A tyrosine on one helix of the target lies at the centre of this binding site, with lysines, a glutamate and a small hydrophobic patch around it. The target is odorant binding protein 13 of the ladybird Harmonia axyridis, and the binder is a nanobody. Structures and outcomes alike are computed, not measured: each mutation's effect is inferred from how a model rates the predicted interface.

Target sequence: MRYSLLFFLVMSSLSFCMADPKADWQKKRQKVQDTCQKNSKVDPKIVEDIKTNGQFHDPDKKVKDFFYCLEVYHEFIDLQGNLQLETVKKHLKAVGVSDEKINEVTKRCAIKDKVKDTSLMAVAYFQCYARHLPRDVLVI

Starting nanobody: QVQLQESGGGLVQPGGSLRLSCAASGDISSIFAVGWYRQSPGKQRELVATILRNGFTLHVYSVKGRFTISRENAKNAWYLQMNSLKPEDTGVYYCHADLDSGPDSWGQGTQVTVSS

Computed backbone of the complex, before any changes:
């Protein structure tokens, strides 16, 4: 019993001594999230609902601007709303998503028919990726 | 290593304008984003505006429509145009560079005072 707890603590310490891309990602995404909330004035209660559930009800302009800011800041989309596929794949690989899953999700979430509303494109990408990936690798 | 030097601060009346400049030297290609932060007396340093290397600009709500961040690539310089200045804009303005790797770089700051 005592050695089981000590073994767990040692394994946790060894994990922290190695490079930890997920922890680095969590720190970066929190910084970007804070910046983009200040920029968009999106309601913090709505942001918390998104972090918990990934749900949107007809995203308003503030929500669309928030996601546009997040995805442009991370360079996952360009200013015209085009997905930066190699940047996205590089990120997902760095945070531990398998090549097979990366290929599956990027194919499923490819959007052929772009709309003029680039901020709506940002929301559409997020919603698709959120259906297929764990929350800890997403922009929010 | 990136070095930043601010200029353009000063004393101005409410409603006035100032243009802050930030010149960068060193490893310019490593700069991911340049931003302006400000610090009012007794408060923490806060973001005002940032511009990413891809050209995306961000302005916090309190300065939208009044402040504009921009970049002049030929001079390795960034600017904050500050219009319709208010007393609450008073503070020390710092240029900040976020780099691809390594620690962030900060300028020494330039004072902006908005007072009648």
């Amino acid at each position: 019993m005592r050695y089981s707890l000590l073994f767990f603590l040692v394994m946790s310490s060894l994990s922290f001594c190695m490079a930890d891309p997920k922890a680095d990602w969590q720190k970066k995404r929190q910084k970007v999230q804070d910046t983009c909330q200040k920029n968009s004035k999106v309601d913090p209660k709505i942001v918390e609902d998104i972090k918990t559930n990934g749900q949107f009800h007809d995203p308003d302009k503030k929500v669309k601007d928030f996601f546009y800011c997040l995805e442009v800041y991370h360079e996952f989309i360009d200013l015209q709303g085009n997905l930066q596929l190699e940047t996205v794949k590089k990120h997902l690989k760095a945070v531990g998503v398998s090549d097979e899953k990366i290929n599956e999700v990027t194919k499923r979430c490819a959007i052929k028919d772009k709309v003029k509303d680039t901020s709506l494109m940002a929301v559409a990408y997020f919603q698709c990726y959120a259906r297929h990936l764990p929350r800890d690798v997403l922009v929010i | 290593q990136v070095q930043l030097q601010e200029s353009g601060g000063g004393l101005v009346q409410p409603g006035g304008s100032l243009r802050l400049s930030c010149a960068a030297s060193g490893d310019i290609s490593s700069i991911f984003a340049v931003g302006w932060y400000r610090q009012s007396p007794g408060k923490q340093r806060e973001l005002v505006a940032t511009i990413l290397r891809n050209g995306f600009t961000l302005h916090v709500y309190s300065v939208k429509g009044r402040f504009t961040i921009s970049r002049e690539n030929a001079k390795n310089a960034w600017y904050l145009q500050m219009n319709s200045l208010k007393p609450e804009d008073t503070g020390v303005y710092y240029c900040h560079a976020d780099l691809d790797s390594g620690p962030d770089s900060w300028g020494q700051g330039t004072q902006v005072t908005v007072s009648s």

Numbering runs sequentially along each chain, not by an antibody scheme. The central tyrosine is target Tyr73, and binder Phe32, Leu52 and Leu58 start out resting against it. Binder Arg53 and Asp98 form salt bridges with target Glu75 and Lys31, respectively. Every mutation is made in the nanobody and judged against the baseline, meaning the best design so far.

## Design 1: p.Thr50Arg

Binder Thr50, in CDR2, only grazes target Tyr73. Is the p.Thr50Arg variant likely to gain or lose affinity?

It is predicted to lose affinity, and Thr50 stays. No reliable bound arrangement emerges, so contacts cannot explain the loss, though a long, charged side chain may be hard to fit beside the tyrosine.

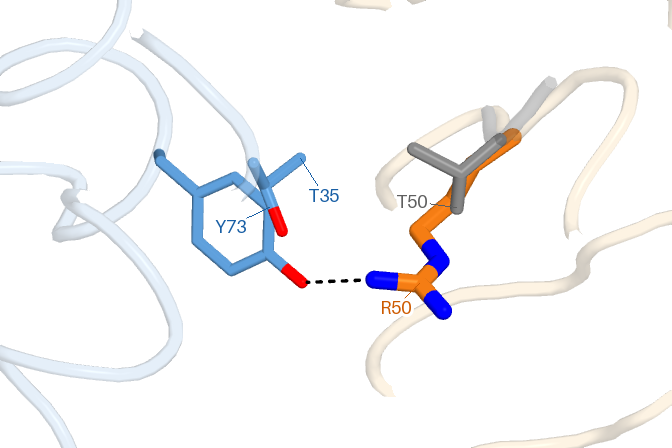
The p.Thr50Arg site, with the old side chain in gray, the new one in orange, and target Thr35 and Tyr73 in blue. In every panel, a dashed line is a polar contact in that particular model; only those that persist from model to model count as bonds in the text.

## Design 2: p.Phe32Trp

Binder Phe32, in CDR1, lies against target Tyr73 and Glu75. Does binding rise after p.Phe32Trp?

No, predicted binding falls, and Phe32 is kept. The model cannot place this nanobody with confidence. Tryptophan is also aromatic, but its double ring may be too bulky here.

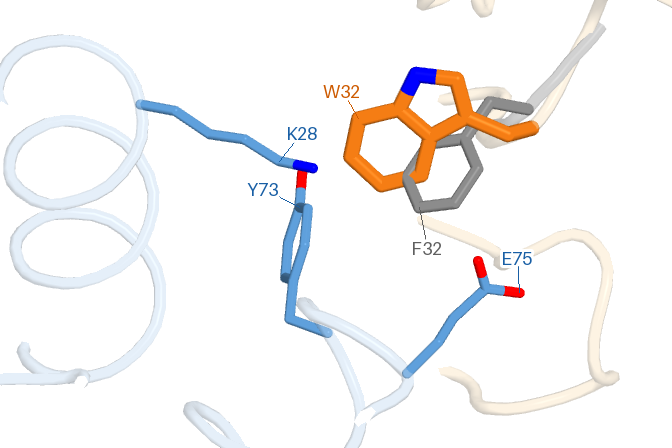
A close-up of p.Phe32Trp with target Lys28, Tyr73 and Glu75.

## Design 3: p.Gly55Arg

Binder Gly55, in CDR2, just brushes target Leu79. Does p.Gly55Arg strengthen binding?

No, modelled binding stays about the same, and the baseline keeps glycine. Arginine makes the same marginal contact, which suggests that its side chain lies mostly outside the interface.

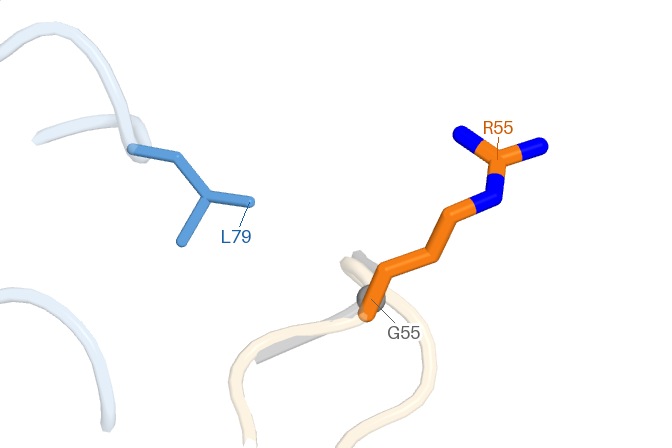
The p.Gly55Arg mutation beside target Leu79.

## Design 4: p.Asp98Gln

Binder Asp98, in CDR3, forms a salt bridge with target Lys31. Does p.Asp98Gln help or hurt?

Neither, by prediction, so Asp98 remains. Glutamine gives up the salt bridge but hydrogen bonds to target Tyr73, and one interaction plausibly makes up for the other.

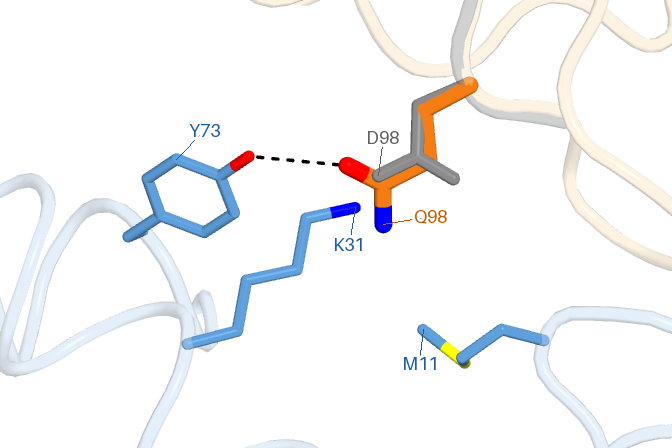
The p.Asp98Gln site with target Met11, Lys31 and Tyr73, the old binder overlaid on the new pose.

## Design 5: p.Asp98Phe

Binder Asp98 still pairs with target Lys31. Is p.Asp98Phe likely to raise or lower affinity?

It is expected to lower affinity and is dropped. The resulting complex is uncertain. A phenyl ring offers neither a charge nor a hydrogen-bonding group, so probably nothing replaces the salt bridge.

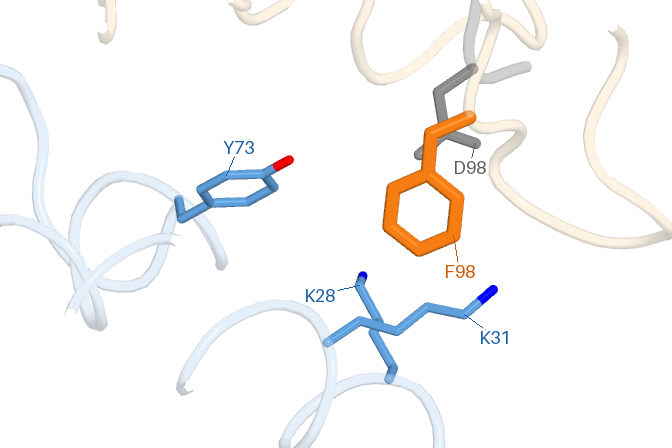
A view of p.Asp98Phe with target Lys28, Lys31 and Tyr73.

## Design 6: p.Leu58His

Binder Leu58, in CDR2, nestles against target Asn39, Cys69 and Tyr73. Does binding rise with p.Leu58His?

No, computed binding falls, and the baseline stands. The model settles on no trustworthy placement. A flat, polar imidazole may be a poor substitute for an aliphatic side chain in this spot.

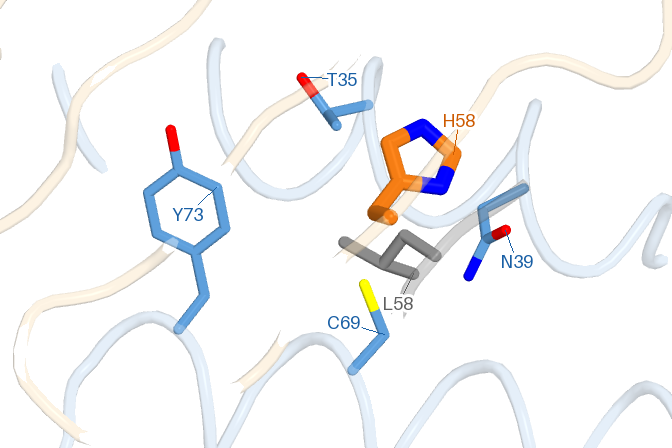
The p.Leu58His mutation among target Thr35, Asn39, Cys69 and Tyr73.

## Design 7: p.Leu58Val

Binder Leu58 again starts in contact with target Asn39, Cys69 and Tyr73. Does p.Leu58Val strengthen binding?

Yes, it strengthens predicted binding, and Val58 joins the baseline. Valine keeps target Asn39 and Tyr73 and exchanges Cys69 for Thr35. Being shorter but still nonpolar, it may let the nanobody sit more comfortably against the helices.

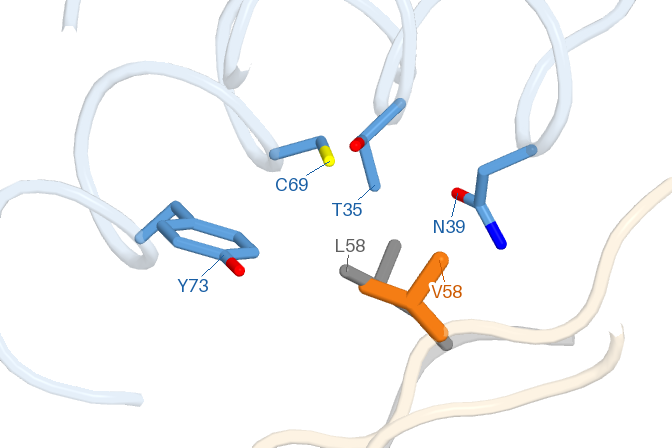
The p.Leu58Val mutation among target Thr35, Asn39, Cys69 and Tyr73.

## Design 8: p.Arg53Lys

Binder Arg53, in CDR2, makes a salt bridge with target Glu75. On the Val58 baseline, does p.Arg53Lys help or hurt?

It hurts predicted binding, so Arg53 stays. Lysine keeps the positive charge but finds no consistent partner on the target. The bridge seems to depend on arginine's reach or its broad guanidinium group.

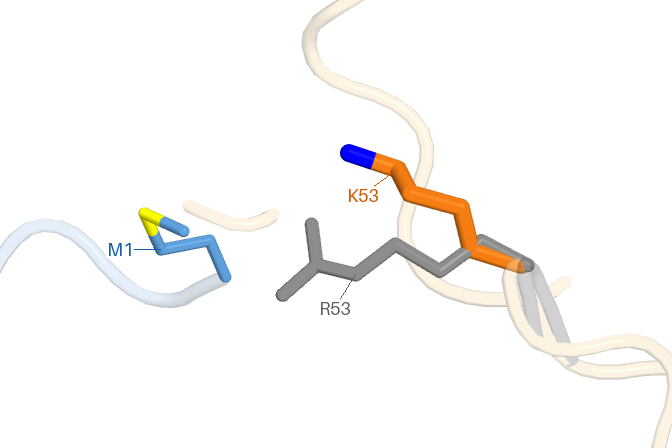
The p.Arg53Lys site with target Met1, the old binder overlaid on the new pose.

## Design 9: p.Arg53Met

Binder Arg53 remains paired with target Glu75. Is the p.Arg53Met variant likely to gain or lose affinity?

It is predicted to lose a great deal and is discarded. No dependable complex is found. Methionine is long but uncharged, so the likely cost is the attraction to the glutamate.

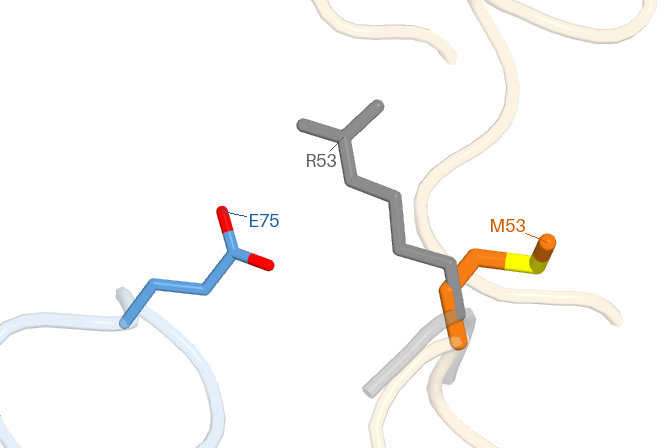
A close-up of p.Arg53Met with target Glu75.

## Design 10: p.Phe56Ser

Binder Phe56, in CDR2, covers target Tyr68, Cys69, Val72 and Leu79. Does binding rise after p.Phe56Ser?

No, modelled binding falls sharply, and the baseline is unchanged. The nanobody's position becomes uncertain. Small, polar serine presumably leaves this hydrophobic patch uncovered.

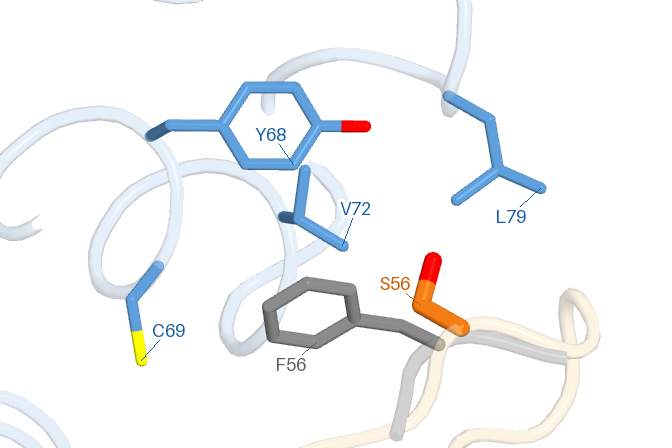
A view of p.Phe56Ser with target Tyr68, Cys69, Val72 and Leu79.

## Design 11: p.Asp98Asn

The carboxylate of binder Asp98 meets target Lys31. Does p.Asp98Asn strengthen binding?

No, predicted binding gets weaker, and Asp98 is retained. Asparagine holds no lasting contact with the target. It lacks aspartate's charge and is apparently too short for the hydrogen bond that glutamine makes to target Tyr73.

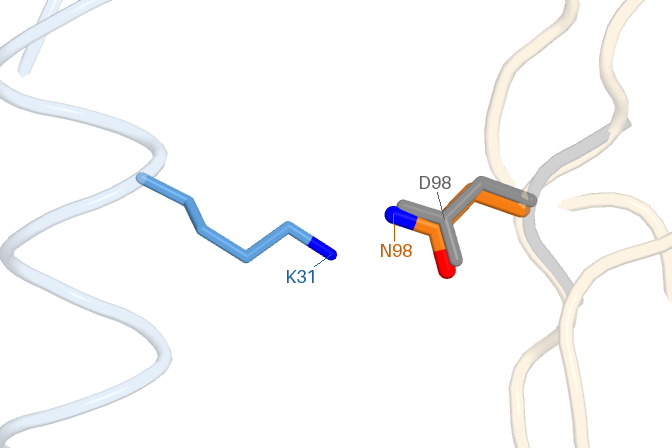
The p.Asp98Asn mutation with target Lys31.

## Design 12: p.Gly55Pro

Binder Gly55 has only a glancing contact with target Leu79. Does p.Gly55Pro help or hurt?

It hurts badly in the prediction, and glycine stays. No convincing bound structure results. Since arginine is tolerated here, bulk is an unlikely cause; proline's restricted backbone probably distorts the loop carrying binder Arg53 and Phe56.

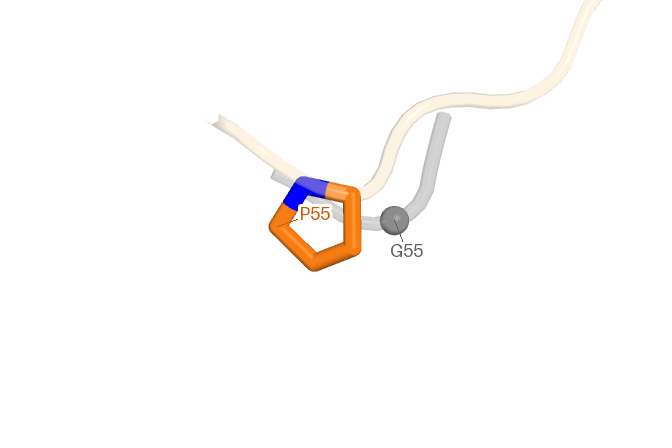
The p.Gly55Pro site, with no target residue near enough to be drawn.

## Design 13: p.Phe56Trp

Binder Phe56 rests on target Tyr68, Cys69, Val72 and Leu79. Is p.Phe56Trp likely to raise or lower affinity?

It is expected to lower affinity greatly and is not kept. The model cannot say with confidence where this variant sits. Tryptophan is hydrophobic, but its indole may be more than the patch has room for.

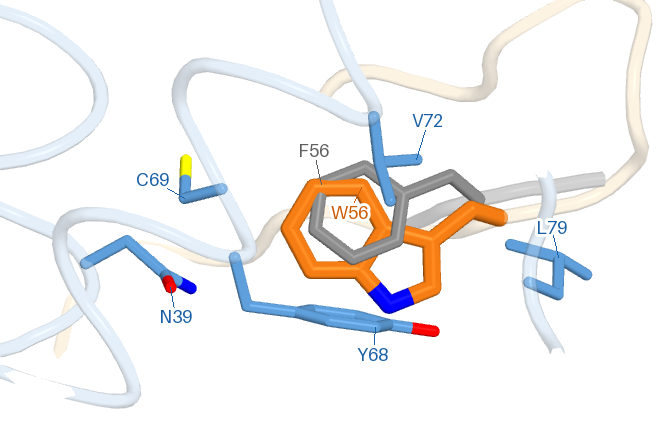
A close-up of p.Phe56Trp with target Asn39, Tyr68, Cys69, Val72 and Leu79.

## Design 14: p.Phe56Leu

The ring of binder Phe56 still touches target Tyr68, Cys69, Val72 and Leu79. Does binding rise with p.Phe56Leu?

Yes, computed binding rises, and the baseline now carries Leu56 and Val58. Leucine keeps target Val72 and Leu79, leaves Tyr68 and Cys69, and picks up Tyr73. The patch seems to reward a well-fitting nonpolar shape, with no need for a ring.

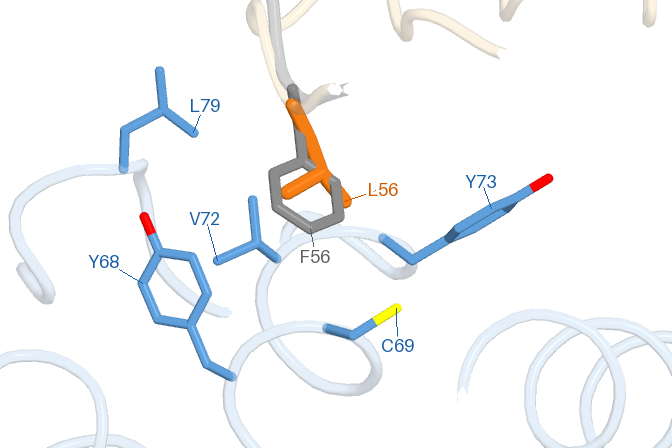
A view of p.Phe56Leu with target Tyr68, Cys69, Val72, Tyr73 and Leu79.

## Design 15: p.Gly55Gln

Binder Gly55, now next to Leu56, skims target Leu79. Does p.Gly55Gln strengthen binding?

No, predicted binding weakens, so Gly55 remains. Glutamine touches Leu79 just as lightly, and the contacts do not explain the loss. Arginine is neutral on a different baseline, so the two results are not strictly comparable.

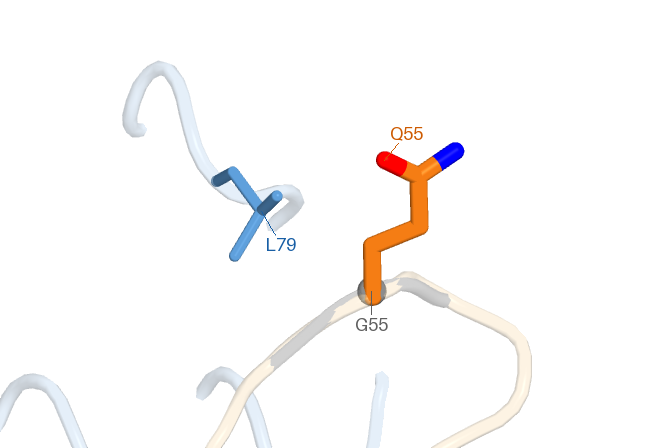
The p.Gly55Gln mutation beside target Leu79.

## Design 16: p.Asp98Glu

Binder Asp98 engages the target through its salt bridge to Lys31. Does p.Asp98Glu help or hurt?

It helps predicted binding greatly, and Glu98 enters the baseline. Glutamate keeps the bridge to target Lys31 and adds a hydrogen bond to Tyr73. It appears to unite aspartate's charge with glutamine's reach, whereas asparagine has neither.

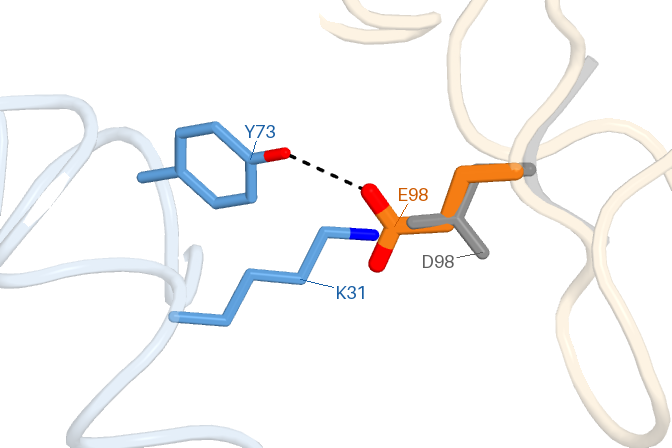
A close-up of p.Asp98Glu with target Lys31 and Tyr73.

## Design 17: p.Phe32Arg

Binder Phe32 leans on target Tyr73 and Glu75. Is the p.Phe32Arg variant likely to gain or lose affinity?

It is predicted to lose heavily, and Phe32 stays. Arginine lies against target Tyr73, hydrogen bonds to its backbone and forms a salt bridge with Glu75, but it also comes close to the positive charge of target Lys28. That repulsion and the loss of the aromatic ring may outweigh the new bonds.

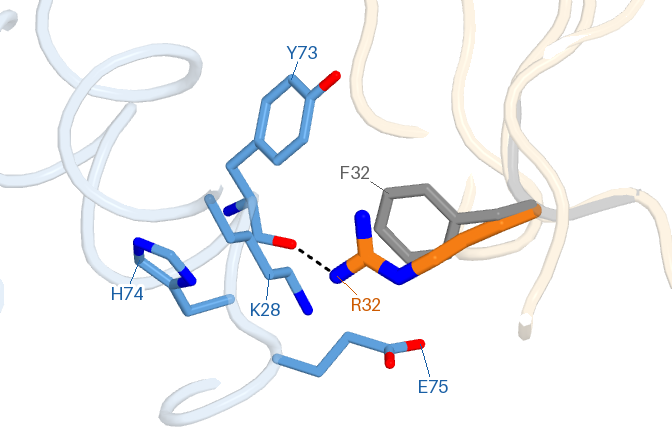
The p.Phe32Arg site with target Lys28, Tyr73, His74 and Glu75.

## The resulting nanobody

The best design overall is design 16, which combines p.Phe56Leu, p.Leu58Val and p.Asp98Glu. Its interface is modelled with confidence, and it is predicted to bind far better than the starting nanobody.

Final sequence: QVQLQESGGGLVQPGGSLRLSCAASGDISSIFAVGWYRQSPGKQRELVATILRNGLTVHVYSVKGRFTISRENAKNAWYLQMNSLKPEDTGVYYCHAELDSGPDSWGQGTQVTVSS

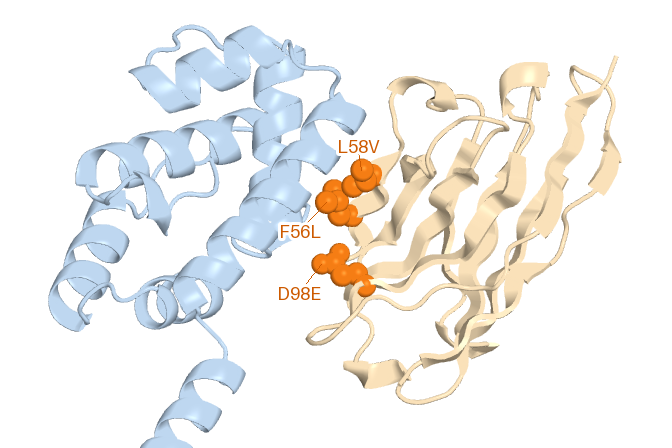
The whole final complex, with the target in pale blue, the binder in pale orange, and the side chains changed by p.Phe56Leu, p.Leu58Val and p.Asp98Glu as orange spheres.

## What this target wants

The predictions favor a binder that surrounds target Tyr73 with nonpolar side chains of moderate size. Binder Phe32, Leu52 and Leu56 all touch it, and Leu56 also covers target Val72 and Leu79. Binder position 58 does best with compact valine, which in the final complex rests on target Asn39 alone.

The favored charged residues have the length as well as the sign to meet their partners: binder Arg53 for target Glu75, and binder Glu98 for both target Lys31 and Tyr73. Several unmutated positions also make contacts in the final model, though their importance is untested. Binder Asp104 forms a salt bridge with target Lys31, binder Asn54 hydrogen bonds to the backbone of target Val72, and binder His59, Val60, Tyr61 and Lys64 line the stretch containing target Lys38, Asn39 and Lys41.

The predictions disfavor tryptophan at binder positions 32 and 56, serine at 56, histidine at 58, and arginine at 32 or 50. They also argue against trading Arg53 for lysine or methionine, and against side chains at 98 that can bond to neither target partner. Position 55 is best left as glycine, with proline the substitution most to be avoided there.